Engineer: The target is gamma-glutamylcyclotransferase from Cyanophyceae: MRVFVYGTLKPGERFHQSYCADRLTSAQPAIARGQLFHLSLCGYPAMIVGDRQVRGFLLSFTEPSILSNLDWLEDYDPNSSPELNDYNRQEIEVFDTDGNSLGQAWAYIMNPERVRANGGIDLIDGWWEGNKY

The starting binder is this nanobody: EVQLVESGGGLVQPGGSLRLSCVGSGRTSDINSMGWYRQAPGQEPEFLARITVKGKIKYADSVKGRFTISRDLAKSTVYLQMDYLKPEDTAVYYCNAQFADRYKEAWGQGTQVTVSS

Folding the sequences together gives this model.
């Protein structure tokens, strides 16, 4: 079970310890294609589909049940219409820092209209840090 | 281990208001959400309202528009403002916390709310 994280779940960020650390088997720097925003009205980031670089980590877990806990944090309901969720979980291709594919991983993606509605600030370098906000 | 302590219950006349507080202590960093339930004698517990660590709020239909949940992050405290109270709102009100592990939870001891003339 592998998840690409770009925000509050990254090592050293607010929710990593509670949601990830005890079940984590590995974490490595990774890049995904998309666009990254800070949501000024929320205090946390969102990624949308796009062609720029989003920098984060590929987290690996042995237990598939970790997704239930991450869905819990992200308020993602797989039985709900996608437009009703803040984030939707989908598989994306991830890359190492040398540009080699690491294969598919789960990621939480936000609709661009919802990013705008929450005061999205474009993070051109594709990197979010919680202590800046 | 998280401990929850409710306060603010009491006797109030129909149409009145009360504000309940729930203070969390201990390992509060693992909390995913805090919320309120109530239970009248001989009844099943009823969900009322919940606020998540990311600020998302949910209400039961039965109290929507009359009850308002809020929080103070600095104090690990959640509040329930109850307006337009009715005799049917008479119950013991319980604070609940749910954790990053979605199968773990904690409960307070409860505070009595009585709505009568």

Where do they meet?

Analyst: At a largely helical patch of the target, with aromatic Phe15, Tyr19 and Trp72 and acidic Glu74, Asp75 and Asp86. The binder's CDR1 and CDR3 loops converge on target Ser18, Tyr19 and Trp72, while lysines in CDR2 pair with the acids. Numbering is sequential along each chain, with no antibody scheme. Every structure and verdict on binding here is computed rather than measured.

Engineer: How does the opening round, Asp30Gln/Gln98Ser, fare?

Analyst: It ranks better and becomes the current lead. In CDR1, Gln30 rests against target Ser18 where aspartate made a hydrogen bond, and binder Ser29 loses its backbone bond to that serine. In CDR3, the smaller Ser98 still touches target Trp72. These contacts don't readily explain the gain.

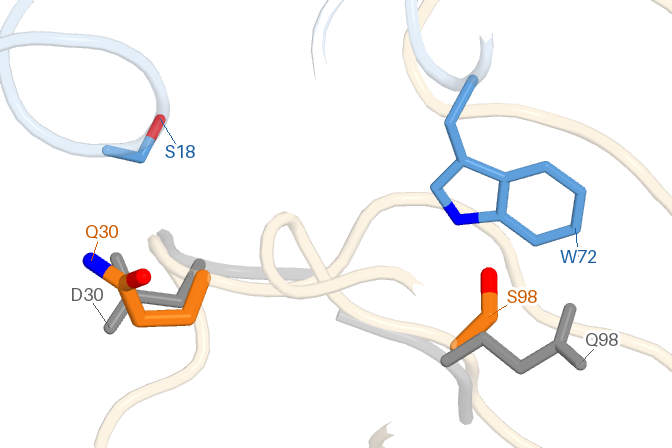
Asp30Gln/Gln98Ser beside target Ser18 and Trp72, with old side chains gray, new ones orange and target residues blue. These views use one predicted model apiece and draw its polar contacts as dashes; the text goes by what most predictions agree on, which may be fewer bonds.

Engineer: What about Ser98Arg/Asp101Gly on that lead?

Analyst: It ranks far worse, with no reliable placement on the target. Binder Ser98 lies against target Trp72, where arginine may be too bulky. Binder Asp101 only grazes target Arg23 and Asn69, but glycine could loosen CDR3. Either might be responsible.

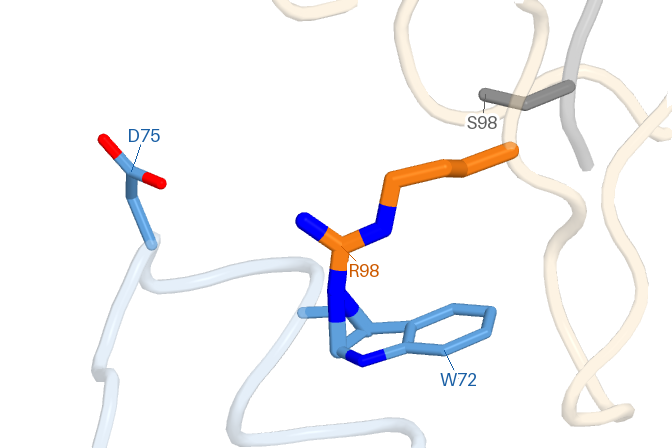
Ser98Arg with target Trp72 and Asp75.

Engineer: And Lys54Ile/Lys56Asn/Lys58Arg in CDR2?

Analyst: That is predicted to be severely damaging, and the pose becomes uncertain. In the current lead, these lysines form salt bridges with target Glu74, Asp86 and Asp75, respectively. Lys54 also lies along target Phe15, Tyr44 and Leu73, so it uses both its hydrocarbon stem and its charged tip. Removing two positive charges opposite an acidic surface probably hurts, even with arginine preserving the third.

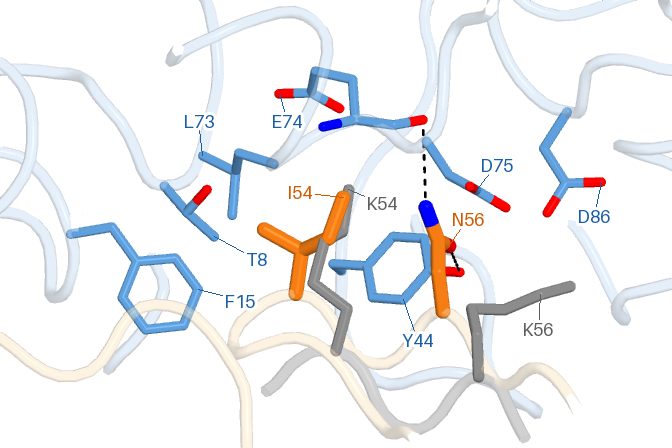
Lys54Ile and Lys56Asn among target Phe15, Tyr44, Leu73, Glu74 and Asp86.

Engineer: What does Ile31Asn/Asp101Glu/Arg102Ser do?

Analyst: It ranks much worse, and the binder shifts. Its Arg102 had hydrogen bonds to target Ser68 and Asn69 and leaned on Trp72; neither Ser102 nor Glu101 holds a steady contact. Binder Asn31 gains a hydrogen bond to target Ser18, and binder Arg50 and Val53 find new partners, but binder Asn32 loses its bonds to target Tyr19 and Trp72. The new contacts apparently fail to compensate.

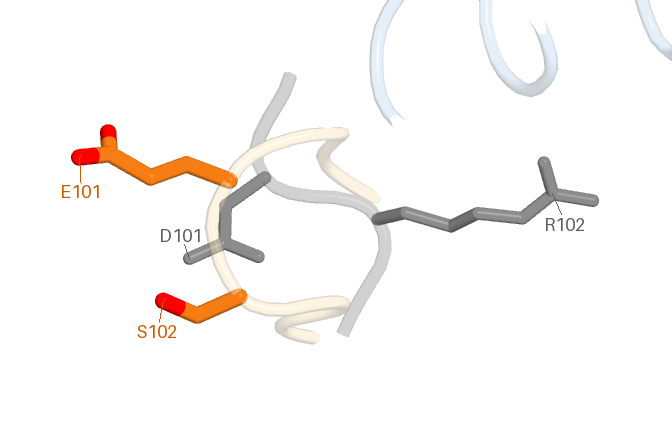
Arg102Ser and Asp101Glu, with the old binder laid onto the new pose and no target residue near enough to draw.

Engineer: How about Lys56Thr/Asp101Gly/Arg102Tyr?

Analyst: This too ranks far worse, and no dependable complex emerges. Threonine cannot keep the salt bridge to target Asp86, and tyrosine may not reproduce arginine's fit against target Ser68 and Trp72. With glycine arriving as well, the cause cannot be separated out.

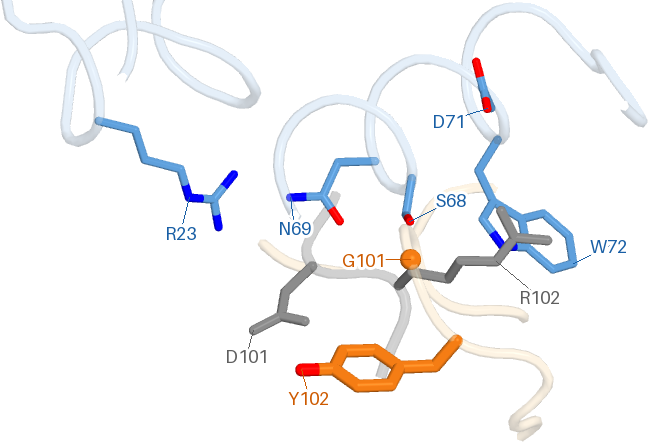
Arg102Tyr and Asp101Gly near target Arg23, Ser68, Asn69 and Trp72.

Engineer: What happens with Asn32Ala alone?

Analyst: It is predicted to be highly damaging. This CDR1 asparagine hydrogen-bonds to target Tyr19 and Trp72 while lying against the tryptophan. Alanine's methyl group can make neither bond, and the variant has no convincing pose, suggesting that the amide anchors the loop.

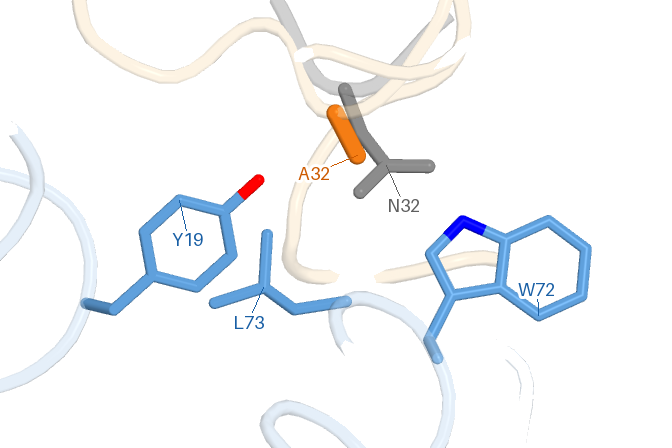
Asn32Ala with target Tyr19, Trp72 and Leu73.

Engineer: And Lys56Asp?

Analyst: The design ranks far worse, with its placement unresolved. A lysine paired with target Asp86 becomes an acid, plausibly turning attraction into repulsion. This shows that the position matters, though not whether a neutral residue would be tolerated.

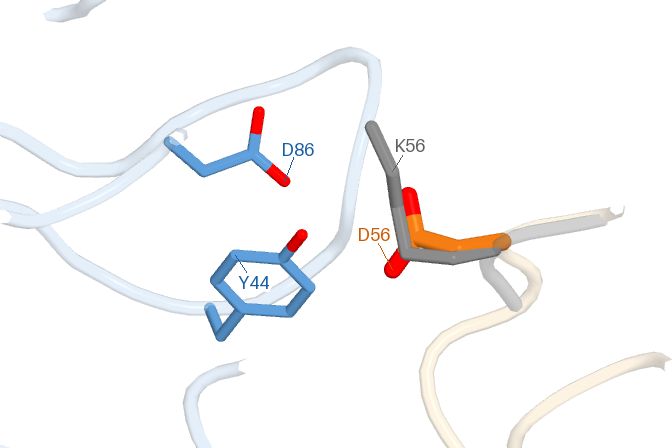
Lys56Asp laid onto the earlier design's pose, beside target Tyr44 and Asp86.

Engineer: Where does Thr52Arg/Phe99Leu/Ala100Ile land?

Analyst: It ranks better, and all three substitutions join the current lead. In CDR2, Thr52 had no steady partner, whereas Arg52 reaches the backbone of target Trp72 and forms a salt bridge with Asp75. In CDR3, Leu99 keeps the backbone hydrogen bond to target Trp72, and the larger Ile100 extends alanine's packing on target Ser18 and Tyr19 to Asn69.

There are trade-offs. Binder Lys58 gives up target Asp75, binder Gln30 and Arg102 lose their packing on target Ser18 and Ser68, and framework Arg71 comes near the like-charged target Arg14. The added reach and packing presumably outweigh these.

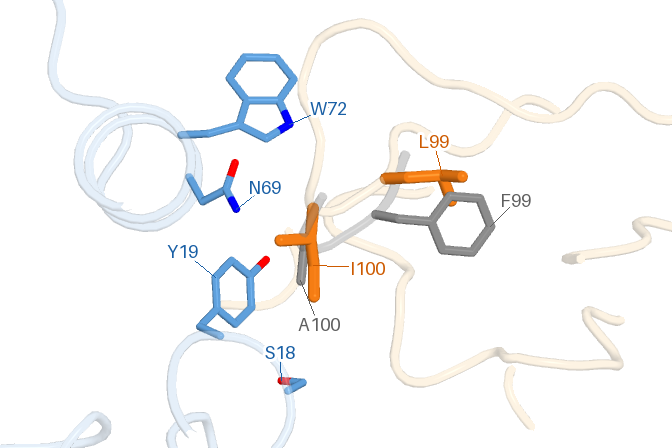
Ala100Ile and Phe99Leu with target Ser18, Tyr19, Asn69 and Trp72.

Engineer: How does Asn32Ala behave in this new background?

Analyst: Again it ranks far worse, without a trustworthy pose. The lead's new contacts apparently cannot replace the asparagine's bonds to target Tyr19 and Trp72.

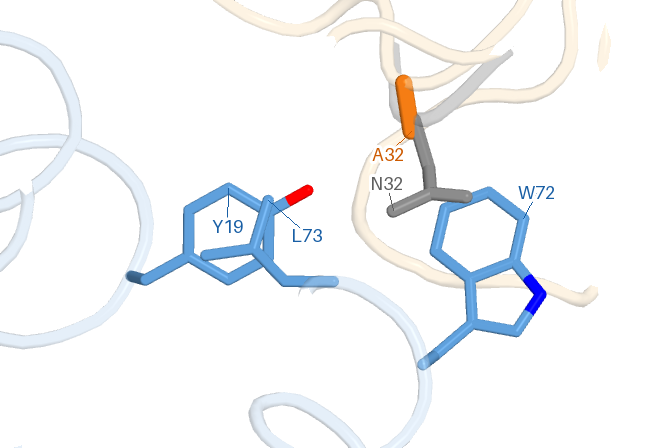
Asn32Ala beside target Tyr19, Trp72 and Leu73.

Engineer: And Asn32Ser?

Analyst: Serine is also predicted to be very damaging. It keeps a hydrogen bond to target Trp72 but loses the packing there and the bond to Tyr19. Backbone bonds from binder Val53 to target Arg14 and from binder Leu99 to target Trp72 disappear too. Polarity alone seems insufficient without the amide's reach and shape.

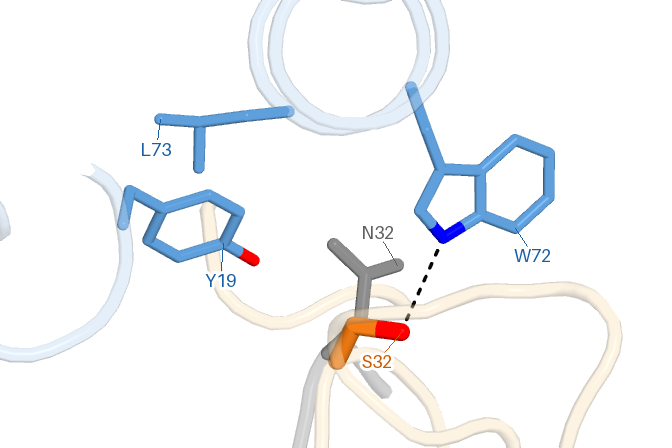
Asn32Ser with target Tyr19, Trp72 and Leu73.

Engineer: What comes of Arg52Met?

Analyst: It ranks worse. Methionine is long but uncharged, and merely brushes target Trp72, losing the hydrogen bond there and the salt bridge to Asp75. Binder Lys58 recovers its own bridge to that acid, yet the ranking still falls. That argues for the value of arginine's charged, hydrogen-bonding head, and Arg52 stays.

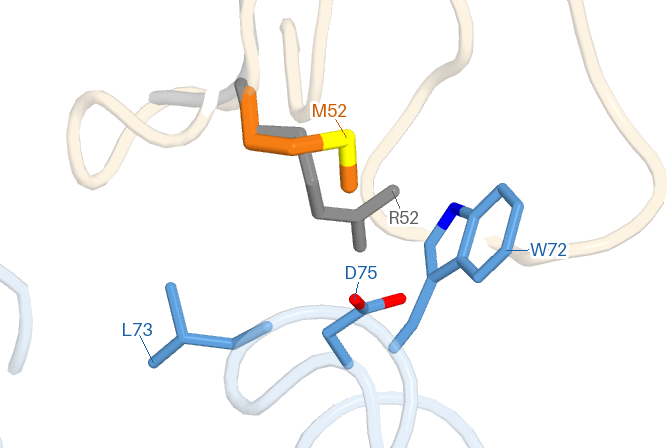
Arg52Met near target Trp72, Leu73 and Asp75.

Engineer: How does Asn32Tyr fare?

Analyst: It ranks far worse, and the binder cannot be placed reliably. Tyrosine has a hydroxyl for hydrogen bonding, but carries it at the end of a large ring. That ring is probably too bulky for the spot where asparagine links target Tyr19 and Trp72.

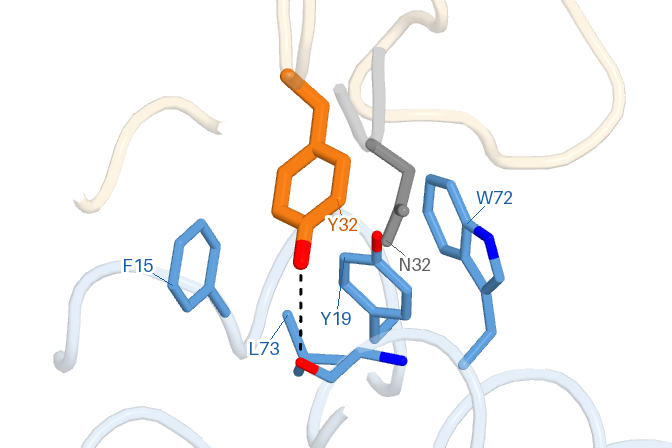
Asn32Tyr among target Phe15, Tyr19, Trp72 and Leu73.

Engineer: What about Ser33Val in CDR1?

Analyst: It is predicted to be advantageous and is carried into the current lead. Serine had no lasting target contact, while valine sits against target Trp72. Neighbouring binder Asn32 now hydrogen-bonds to that tryptophan's backbone. A small hydrophobic branch suits an aromatic surface and may help seat the loop.

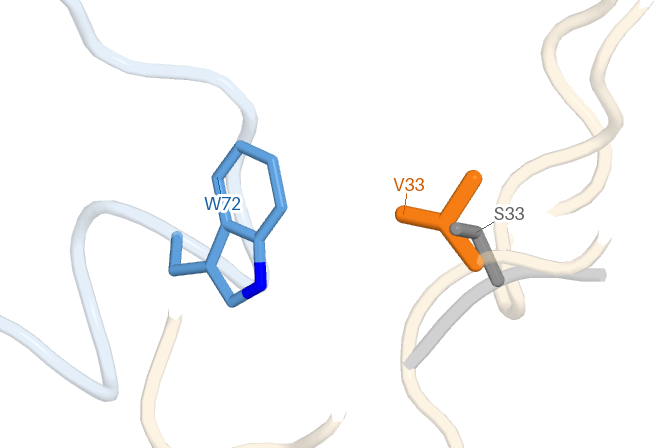
Ser33Val beside target Trp72.

Engineer: How does Asn32Arg/Lys54Tyr compare?

Analyst: It ranks far worse, and the complex cannot be modelled with confidence. Arginine replaces the compact amide at target Tyr19 and Trp72, and tyrosine removes the charge paired with target Glu74. Earlier rounds suggest that losing binder Asn32 could be enough, so the effect of Lys54Tyr itself remains unknown.

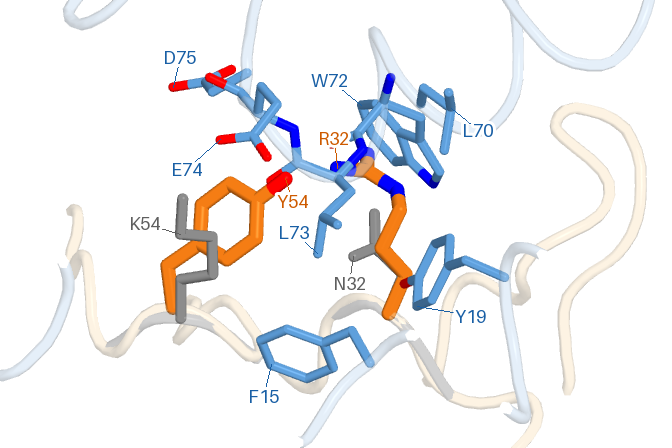
Lys54Tyr and Asn32Arg laid onto the earlier design's pose, among target Phe15, Tyr19, Trp72, Leu73 and Glu74.

Engineer: And Asp101His?

Analyst: That ranks worse. Aspartate at this CDR3 position only skims target Asn69, whereas histidine hydrogen-bonds to both Arg23 and Asn69 on the target. The contacts don't explain the decline, a reminder that extra hydrogen bonds need not improve a design.

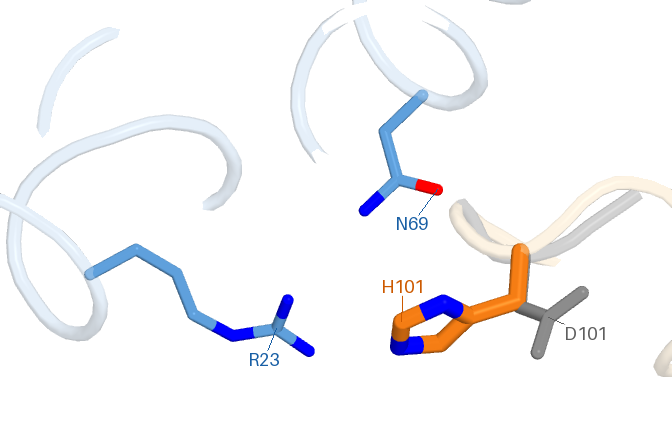
Asp101His with target Arg23 and Asn69.

Engineer: What is the result of Gln30Asp/Asn32Ala/Ile100Ala?

Analyst: The combination is predicted to be severely damaging, leaving no clear pose. Binder Gln30 hardly reaches target Ser18, but the alanines remove the amide bonded to target Tyr19 and Trp72 and shrink the side chain covering Ser18, Tyr19 and Asn69. Asn32Ala alone could account for it.

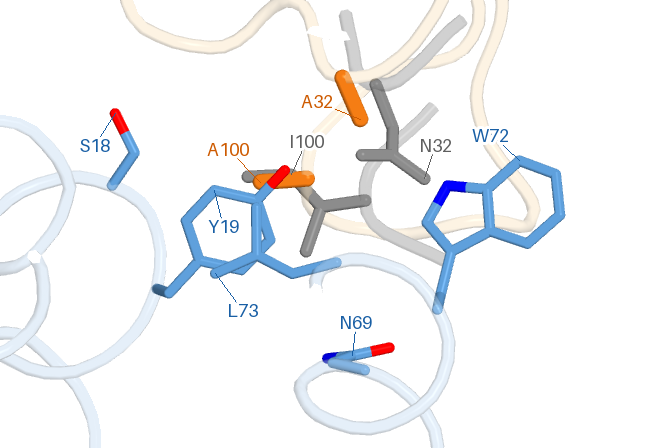
Ile100Ala and Asn32Ala among target Ser18, Tyr19, Asn69 and Trp72.

Engineer: What does Ile100Pro do?

Analyst: It ranks far worse, with no settled placement. Isoleucine fits against target Ser18, Tyr19 and Asn69. Proline offers a different shape, lacks a backbone NH and restricts the chain, so it may distort CDR3 right beside binder Leu99's backbone bond to target Trp72.

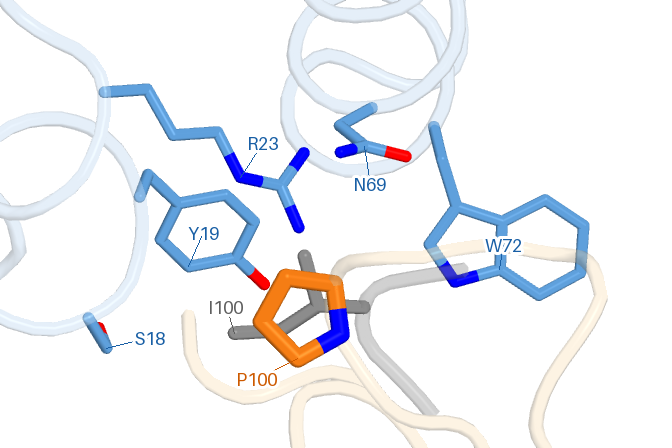
Ile100Pro near target Ser18, Tyr19, Arg23, Asn69 and Trp72.

Engineer: And Asn32Val/Val33Phe/Ile100Thr?

Analyst: This round ranks much worse and yields no credible pose. Valine cannot make asparagine's side-chain hydrogen bonds, phenylalanine may crowd target Trp72, and threonine offers less hydrophobic surface to target Tyr19. Their individual shares are unknown.

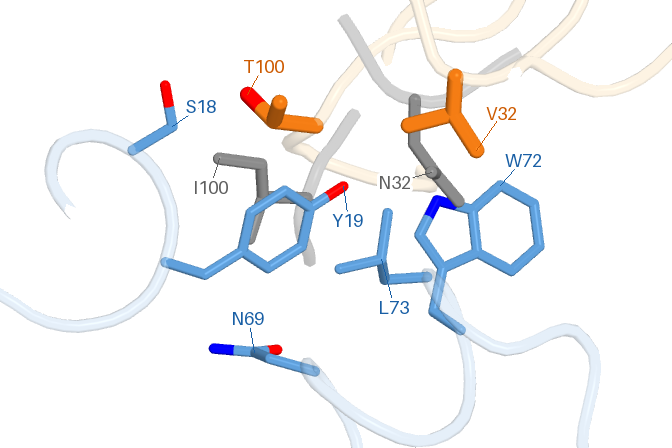
Ile100Thr and Asn32Val with target Ser18, Tyr19, Asn69, Trp72 and Leu73.

Engineer: Which design is best overall?

Analyst: The one carrying Asp30Gln/Ser33Val/Thr52Arg/Gln98Ser/Phe99Leu/Ala100Ile. It ranks far better than the start and has a confidently predicted interface. Its sequence is: EVQLVESGGGLVQPGGSLRLSCVGSGRTSQINVMGWYRQAPGQEPEFLARIRVKGKIKYADSVKGRFTISRDLAKSTVYLQMDYLKPEDTAVYYCNASLIDRYKEAWGQGTQVTVSS

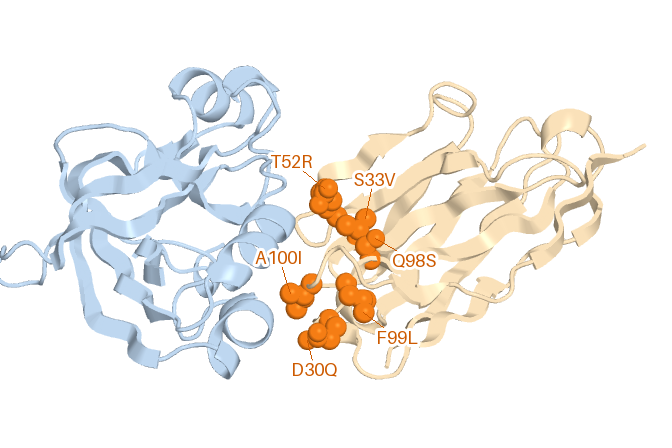
The whole final complex, with the target pale blue, the binder pale orange and side chains that differ from the start as orange spheres.

Engineer: So what does this target want from a binder?

Analyst: The predictions favor surrounding target Trp72. Binder Asn32 is the clearest requirement, linking it to target Tyr19, and every replacement tried ranks far worse. Binder Val33 adds compact hydrophobic packing on the tryptophan, Ser98 and Arg102 also lie against it, and the backbone of Leu99 bonds to it. Binder Ile100 supplies a branched hydrophobic side chain over target Ser18, Tyr19 and Asn69.

They also favor positive side chains in CDR2: Arg52 for target Asp75, Lys54 for target Glu74 and the nearby aromatics, and Lys56 for target Asp86. Support for binder positions 54, 98 and 102 is less direct, since they change only alongside others.

The things to avoid are replacing Asn32, removing or reversing those CDR2 charges, putting proline at position 100, and assuming that more contacts must mean a better design.